# Fitting an antibody to the S1 domain of ribosomal protein bS1

The surface this antibody covers is a patch of beta strands bordered by loops, with exposed hydrophobic side chains among polar and positively charged ones. It belongs to an S1 motif domain of small ribosomal subunit protein bS1 from *Rickettsia typhi*.

Target sequence: GEFVDGTIFGRVKGGFTVDLSGVVAFLPGSQVDVRPIKDPTSIMNIKQPFKILSMDKKLGNIVVSRR

Starting antibody Fv: VH: QVQLVQSGAEVKKPGASVKVSCKAFGYTDDFDIVHWVRQAPGQGLEWVGWINMDLGFINYAQKFQGRVTMTRDTSISTAYMELSRLRSDDTAVYYCARIPTWYDEEDVDGYWGQGTMVTVSS VL: DIQMTQSPSSVSASVGDRVTIACRASQSISNELNWYQQRPGKAPQLLIYAASSLQSGVPSRFSGSGSGTDFTLTINSLQPEDFATYYCQQYSDVRLTFGGGTKLEIK

Modelled complex:
Amino acid sequence: GEFVDGTIFGRVKGGFTVDLSGVVAFLPGSQVDVRPIKDPTSIMNIKQPFKILSMDKKLGNIVVSRR
Amino acid sequence: QVQLVQSGAEVKKPGASVKVSCKAFGYTDDFDIVHWVRQAPGQGLEWVGWINMDLGFINYAQKFQGRVTMTRDTSISTAYMELSRLRSDDTAVYYCARIPTWYDEEDVDGYWGQGTMVTVSS
Amino acid sequence: DIQMTQSPSSVSASVGDRVTIACRASQSISNELNWYQQRPGKAPQLLIYAASSLQSGVPSRFSGSGSGTDFTLTINSLQPEDFATYYCQQYSDVRLTFGGGTKLEIK
Repeated sequence: GEFVDGTIFGRVKGGFTVDLSGVVAFLPGSQVDVRPIKDPTSIMNIKQPFKILSMDKKLGNIVVSRR
Repeated sequence: QVQLVQSGAEVKKPGASVKVSCKAFGYTDDFDIVHWVRQAPGQGLEWVGWINMDLGFINYAQKFQGRVTMTRDTSISTAYMELSRLRSDDTAVYYCARIPTWYDEEDVDGYWGQGTMVTVSS
Repeated sequence: DIQMTQSPSSVSASVGDRVTIACRASQSISNELNWYQQRPGKAPQLLIYAASSLQSGVPSRFSGSGSGTDFTLTINSLQPEDFATYYCQQYSDVRLTFGGGTKLEIK
């Protein structure tokens, strides 16, 4: 439940990939604070805060929210 | 026109494991996050977790943490849910479902598999 | 987790009646709420998404309203095929939760 800085760097089905200082996390589309927009690149490659929703570093499974 | 077809019914003893499959058929770019939901006889719907089909990211309900494993095989468009250390109160119909995400679609079909009955009895 | 409370747990009504089912979230979920119909022996079917958006192929007698914590499903002019159990379900959190269900009995 902590806020950490990250950068959205990729688009995938169901959401985005986020770089958390070298660790990849998943941002589900439902957890993007922005309503559907025509150009999702407007939120990409920008350092911004994310809330960690779940984390298992051994399995590489980190899920975040931008809301 | 997405159709989710699940594996057949299972009868298990307490302590065993069960693995249920969910295969997607049809034309869609929407087979992205697969949810698993169960329903004990005469009871309501209970969310078990989800898996992202592309990247394999998962999220499980706390109740199932440590007992459930969700995986997928993208080459055959199939999601799996395995539940271990079964007990009698795990008896339920297990559904896979695509539940609408607001991000990608104005008109989203919520697709559910037909359900897989898992009976745990001594 | 976000708790979803449905009321009533069951309702008995006649063909032609208007039926209203309530769903309350333990915290604001904006409009991120789905409604499902489940007929006996069948998988749930999506009726309404985003609190008020009618899924394709669903009759116009179904409508949804609400935002924040309080939501309503309304069935105008109840039909015999509407005998079913109805569930609300939030997707504001990554961990989904369902309401306890409302069983609609038609006489």

Residues are numbered sequentially along each chain, rather than by an antibody scheme. Each design is built on and compared with the best so far, called the reference. All structures and binding effects are computed estimates that experiments would have to confirm.

## 1. Heavy D29→Y/I33→V

Under heavy D29→Y/I33→V, the interface is predicted to become weaker. In the reference's CDR-H1, D29 grazes target K13 and I33 rests against target F26. The variant has no reliable modelled pose, so its contacts are unknown and neither change can be singled out.

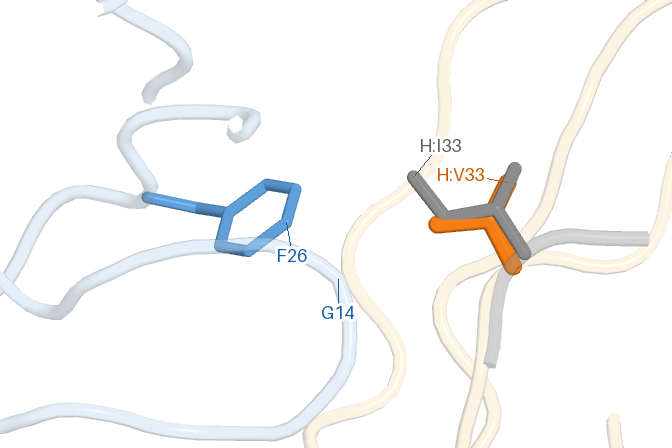
Heavy I33→V near target G14 and F26, with the old side chain gray, the new one orange and target residues blue. These views use one predicted model apiece and draw its polar contacts as dashes; the discussion ignores those that don't recur across predictions.

## 2. Heavy N52→Q

For heavy N52→Q, the predicted outcome is a large gain of affinity. At this CDR-H2 position, both amides hydrogen-bond to the target K13 backbone and lie against target F26.

The new contacts form elsewhere: heavy T28's backbone bonds to target K13, heavy D54 meets target V12, and light S92 bonds to target R67. Glutamine's extra methylene may let the surrounding loops settle better. This design becomes the reference.

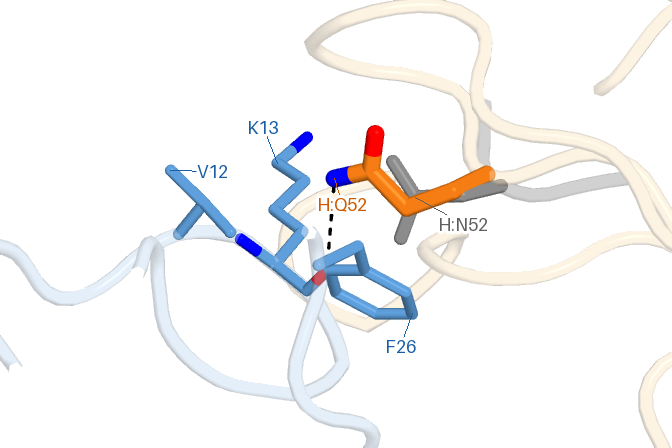
Heavy N52→Q beside target V12, K13 and F26.

## 3. Heavy Q52→L

The modelled interaction between the target and the heavy Q52→L variant suffers. Leucine still touches target F26, but its hydrocarbon side chain cannot hydrogen-bond to the K13 backbone. Heavy T28, I33 and D54 also lose contacts with that target loop, suggesting that the amide anchors its neighbours. Glutamine stays.

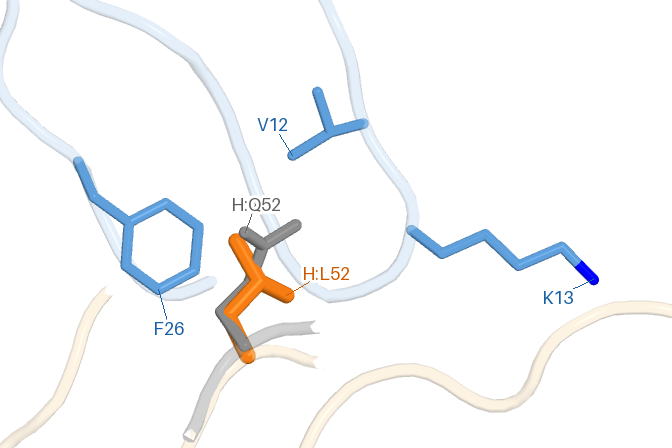
Heavy Q52→L beside target V12, K13 and F26.

## 4. Heavy F57→N/I58→F

With heavy F57→N/I58→F, the antibody is predicted to bind far less tightly. In the reference's CDR-H2, F57 covers target A25, F26 and N61, while I58 touches target N61 and bonds to it through its backbone.

In the variant, the pose shifts. Heavy N57 bonds to target D33, R35 and R67, heavy F58 contacts target S30 and R67, and light S92 loses its hydrogen bonds. The new polar contacts apparently cannot replace the original fit on the strands. Both changes are dropped.

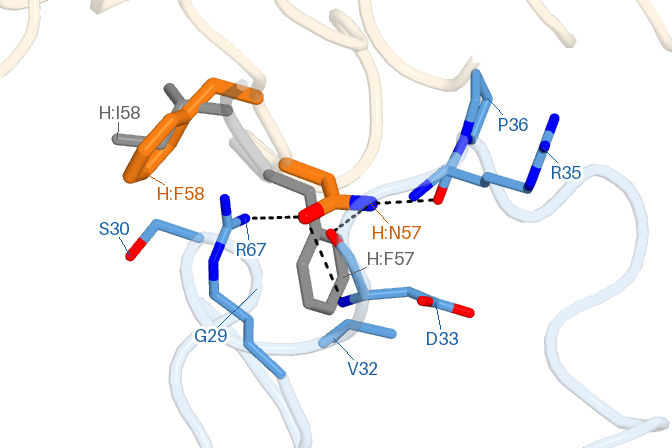
Heavy F57→N/I58→F near target S30, D33, R35 and R67, with the old binder laid onto the new pose.

## 5. Heavy F57→V

Introducing heavy F57→V is expected to lower binding sharply. Valine keeps target F26 but no longer reaches A25 or N61, and contacts from heavy D54 to target V12 and light S92 to target R67 disappear. Being hydrophobic seems insufficient here without the ring's breadth. Phenylalanine stays.

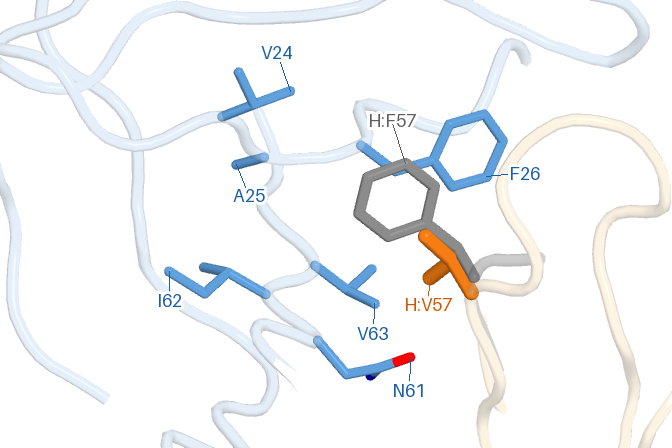
Heavy F57→V among target residues including A25, F26 and N61.

## 6. Heavy L55→Y

Under heavy L55→Y, the computed interface becomes much weaker. Tyrosine keeps leucine's contact with target V12 and adds T17. Light V94 gains target P28, while heavy D54 loses target V12. The bulky ring may crowd this part of CDR-H2, though the contacts hardly explain so large a loss. Leucine is retained.

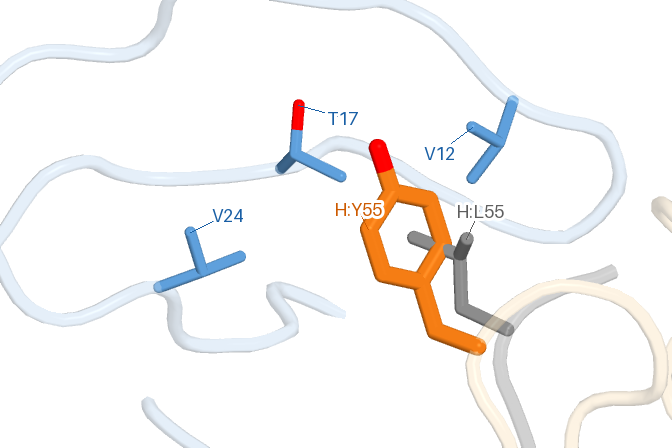
Heavy L55→Y with target V12, T17 and V24.

## 7. Heavy D32→Q

For heavy D32→Q, the prediction is a large loss of affinity. This CDR-H1 aspartate sits against target K13 and G14, whereas glutamine touches only K13. Heavy D54 and light S92 also give up contacts. A short, negative side chain probably suits this lysine-bearing loop better, and aspartate stays.

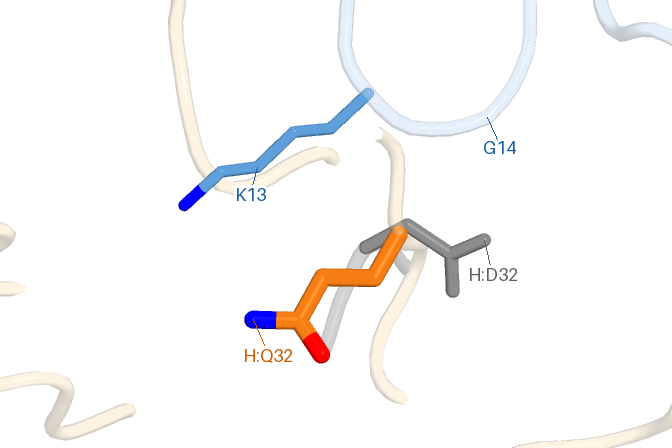
Heavy D32→Q next to target K13 and G14.

## 8. Heavy D32→Y/Y103→N

The interaction with the heavy D32→Y/Y103→N variant is predicted to suffer badly. Heavy position 32 goes from resting on target K13 and G14 to skimming G14, and heavy T28, I33 and D54 lose contacts with the same loop. In CDR-H3, position 103 trades a faint contact with target P36 for one with S30. Disruption around target K13 is a plausible cause, but neither change is isolated. Neither is kept.

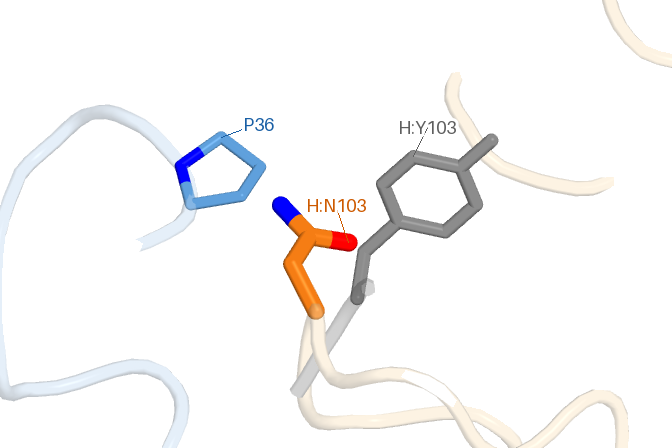
Heavy Y103→N near target P36.

## 9. Heavy D54→N

With heavy D54→N, the modelled antibody appears to bind less tightly. Asparagine preserves the contact with target K13 and the bond to its backbone, but lets go of V12. Light S92's bond to target R67 also goes. Since the two side chains are similar in shape, the missing negative charge may be responsible. The reference stands.

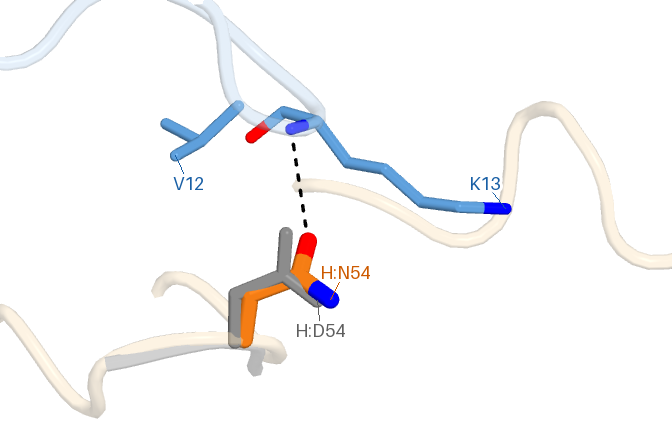
Heavy D54→N beside target V12 and K13.

## 10. Heavy F31→G

Introducing heavy F31→G is predicted to lower binding greatly. Neither residue does more than brush the target, yet CDR-H1's contacts rearrange. Heavy T28 loses target K13, and heavy D32 and I33 lose target G14, although heavy D29 gains target K13 and light V94 gains target P28. Glycine may leave the loop too flexible to present its other residues well. The change is discarded.

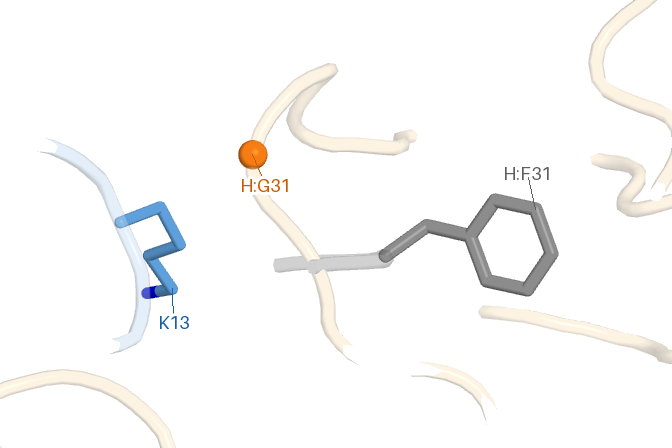
Heavy F31→G near target K13, with the old binder laid onto the new pose.

## 11. Heavy D54→E

Under heavy D54→E, the interface is expected to become stronger. Glutamate keeps the contact with target V12 and the bond to the K13 backbone, though packing against K13 and heavy T28's bond to it are lost. The contacts offer no clear reason for the gain, but a longer side chain might place the same charge more comfortably. This design becomes the reference.

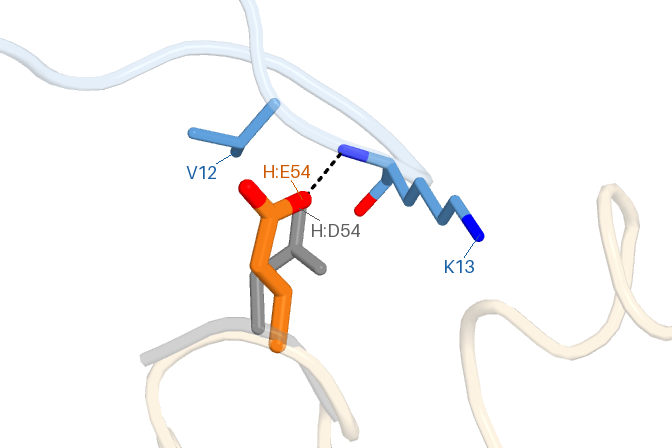
Heavy D54→E beside target V12 and K13.

## 12. Heavy Y103→W/D104→S

For heavy Y103→W/D104→S, the computed outcome is a loss of affinity. In the current reference, heavy Y103 lies against target G14, G29 and S30 and shares a backbone hydrogen bond with target I37. Tryptophan instead meets target F16, G29, V32 and P40, without that bond. Heavy W102 gains target P36, while light S92 loses a bond to target R67.

Heavy position 104 has no stable contact either way, but its lost charge could matter alongside the larger ring. Both changes are dropped.

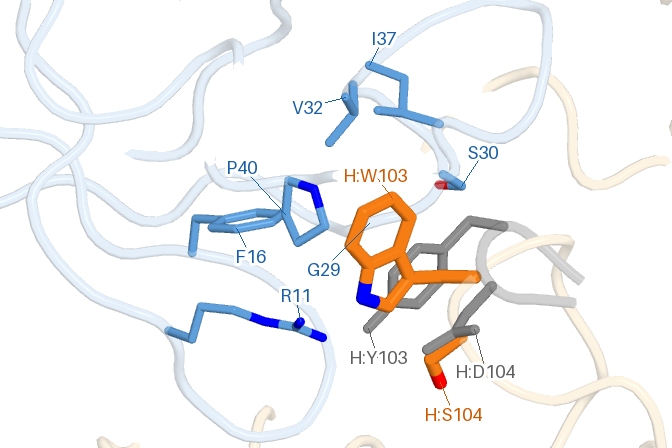
Heavy Y103→W/D104→S with target residues including F16, G29, S30 and I37.

## 13. Light S92→A

The predicted interaction with the light S92→A variant is essentially unaffected. Alanine removes this CDR-L3 residue's side-chain bond to target R67 but keeps its backbone bonds to target Q31 and R67. The hydroxyl therefore looks dispensable. The reference is unchanged.

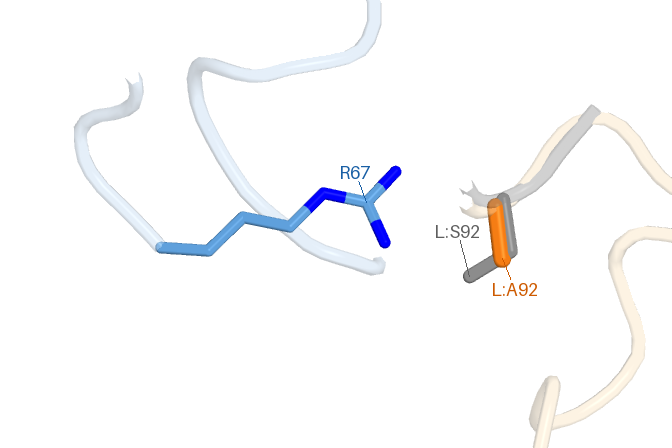
Light S92→A next to target R67.

## 14. Heavy Q52→L/Y103→S

With heavy Q52→L/Y103→S, the antibody is expected to bind much less tightly. Leucine again keeps target F26 but forfeits the K13 backbone bond. The small serine holds none of tyrosine's contacts, including the bond with target I37. Loosening two anchors together probably explains the size of the loss, and neither change is kept.

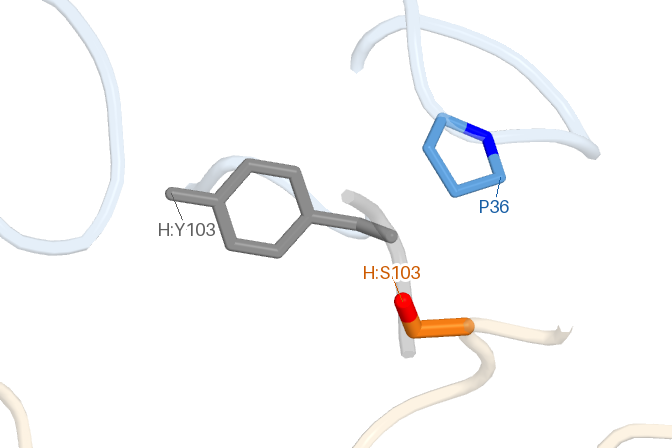
Heavy Y103→S near target P36, with the old binder laid onto the new pose.

## 15. Heavy F31→I/light S92→A

Introducing heavy F31→I/light S92→A is predicted to raise binding. Heavy F31 has no lasting target contact in the reference, and isoleucine only grazes target K13. Light A92 again keeps the backbone bonds while losing the hydroxyl's.

Because alanine alone is neutral in design 13, the gain probably depends on isoleucine, which may support CDR-H1's shape in a way glycine cannot. Both changes enter the reference.

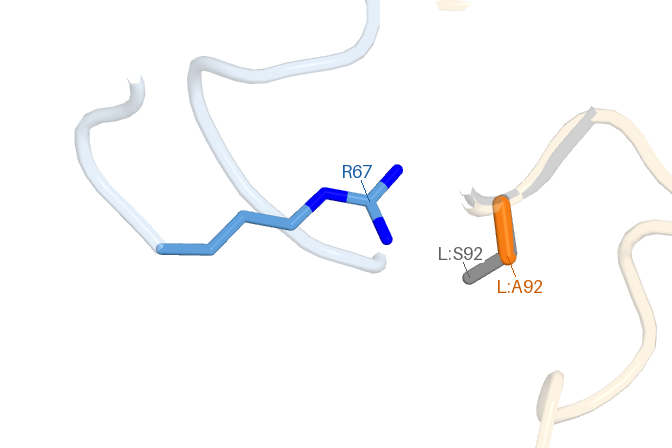
Light S92→A beside target R67.

## 16. Heavy Q52→H/light E32→D

Under heavy Q52→H/light E32→D, the modelled interface becomes far weaker. Histidine keeps glutamine's contacts with target K13 and F26 and adds V12, while the shorter CDR-L1 acid still forms a salt bridge with target R67.

However, heavy E54 loses target V12 and K13, and heavy Y103 loses its bond to target I37. The ring may displace heavy E54, but the two changes cannot be separated. Both are dropped.

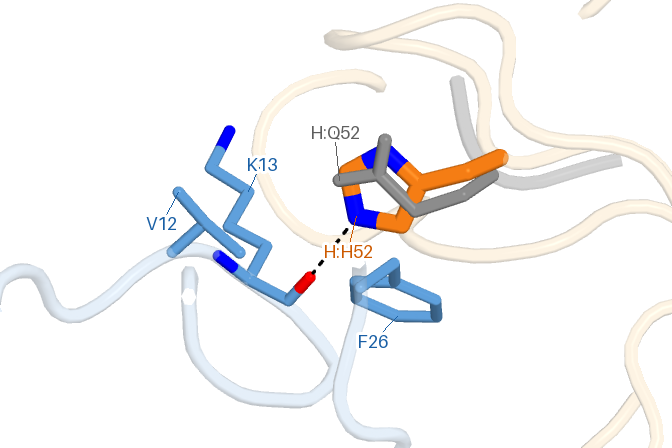
Heavy Q52→H beside target V12, K13 and F26.

## 17. Heavy E54→N

For heavy E54→N, a loss of affinity is predicted. Glutamate touches target V12 and bonds to the K13 backbone, whereas asparagine scarcely reaches K13. Together with design 9, this suggests a preference for an acid here. Glutamate stays.

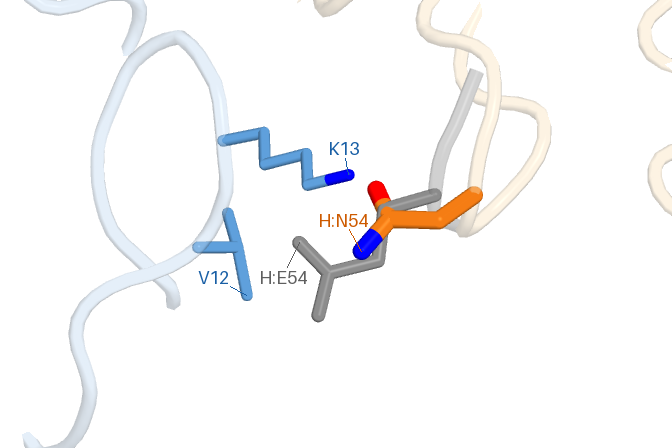
Heavy E54→N beside target V12 and K13.

## 18. Heavy I58→L/light V94→I

The computed interaction with the heavy I58→L/light V94→I variant is about the same. Heavy L58 preserves the packing and backbone bond with target N61. Light I94 keeps target P28, Q31 and L53 and adds V63. Heavy F57 also reaches target V24, and heavy N59 bonds to target S54. These extra contacts bring no evident benefit, so the reference stands.

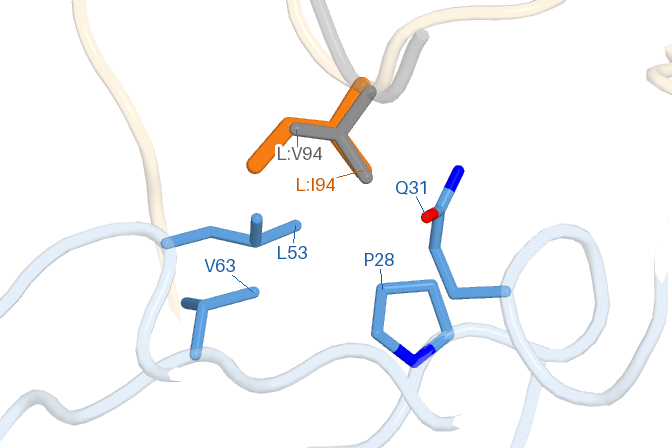
Light V94→I among target P28, Q31, L53 and V63.

## What this target wants

Design 15 is the best overall, with far stronger predicted binding than the start. It carries heavy F31→I/N52→Q/D54→E and light S92→A.

Final sequence: VH: QVQLVQSGAEVKKPGASVKVSCKAFGYTDDIDIVHWVRQAPGQGLEWVGWIQMELGFINYAQKFQGRVTMTRDTSISTAYMELSRLRSDDTAVYYCARIPTWYDEEDVDGYWGQGTMVTVSS VL: DIQMTQSPSSVSASVGDRVTIACRASQSISNELNWYQQRPGKAPQLLIYAASSLQSGVPSRFSGSGSGTDFTLTINSLQPEDFATYYCQQYADVRLTFGGGTKLEIK

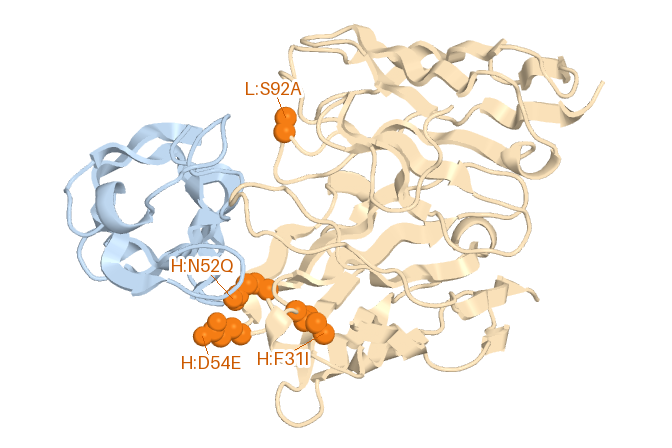
The final complex, with the target pale blue, the binder pale orange and side chains that differ from the start as orange spheres.

On the target's strands, the predictions favor broad hydrophobic cover. Heavy I33, W50 and F57 surround target F26, with an aromatic ring preferred at heavy 57, and light V94 covers target P28 and L53.

Around the target's V12–G14 loop, they favor closely matched heavy-chain residues: glutamine at 52 to bond with the backbone, aspartate at 32, glutamate at 54 and leucine at 55, probably supported by isoleucine at 31. Elsewhere, the favored design keeps heavy Y103 against target G29 and S30, an acid at light 32 facing target R67, and backbone bonds from light 92, where alanine suffices.

The predictions argue against glycine at heavy 31, leucine at heavy 52, neutral replacements for the acids at heavy 32 and 54, tyrosine at heavy 55 and a small side chain at heavy 57. An added contact is a poor guide by itself, especially when neighbouring residues lose theirs.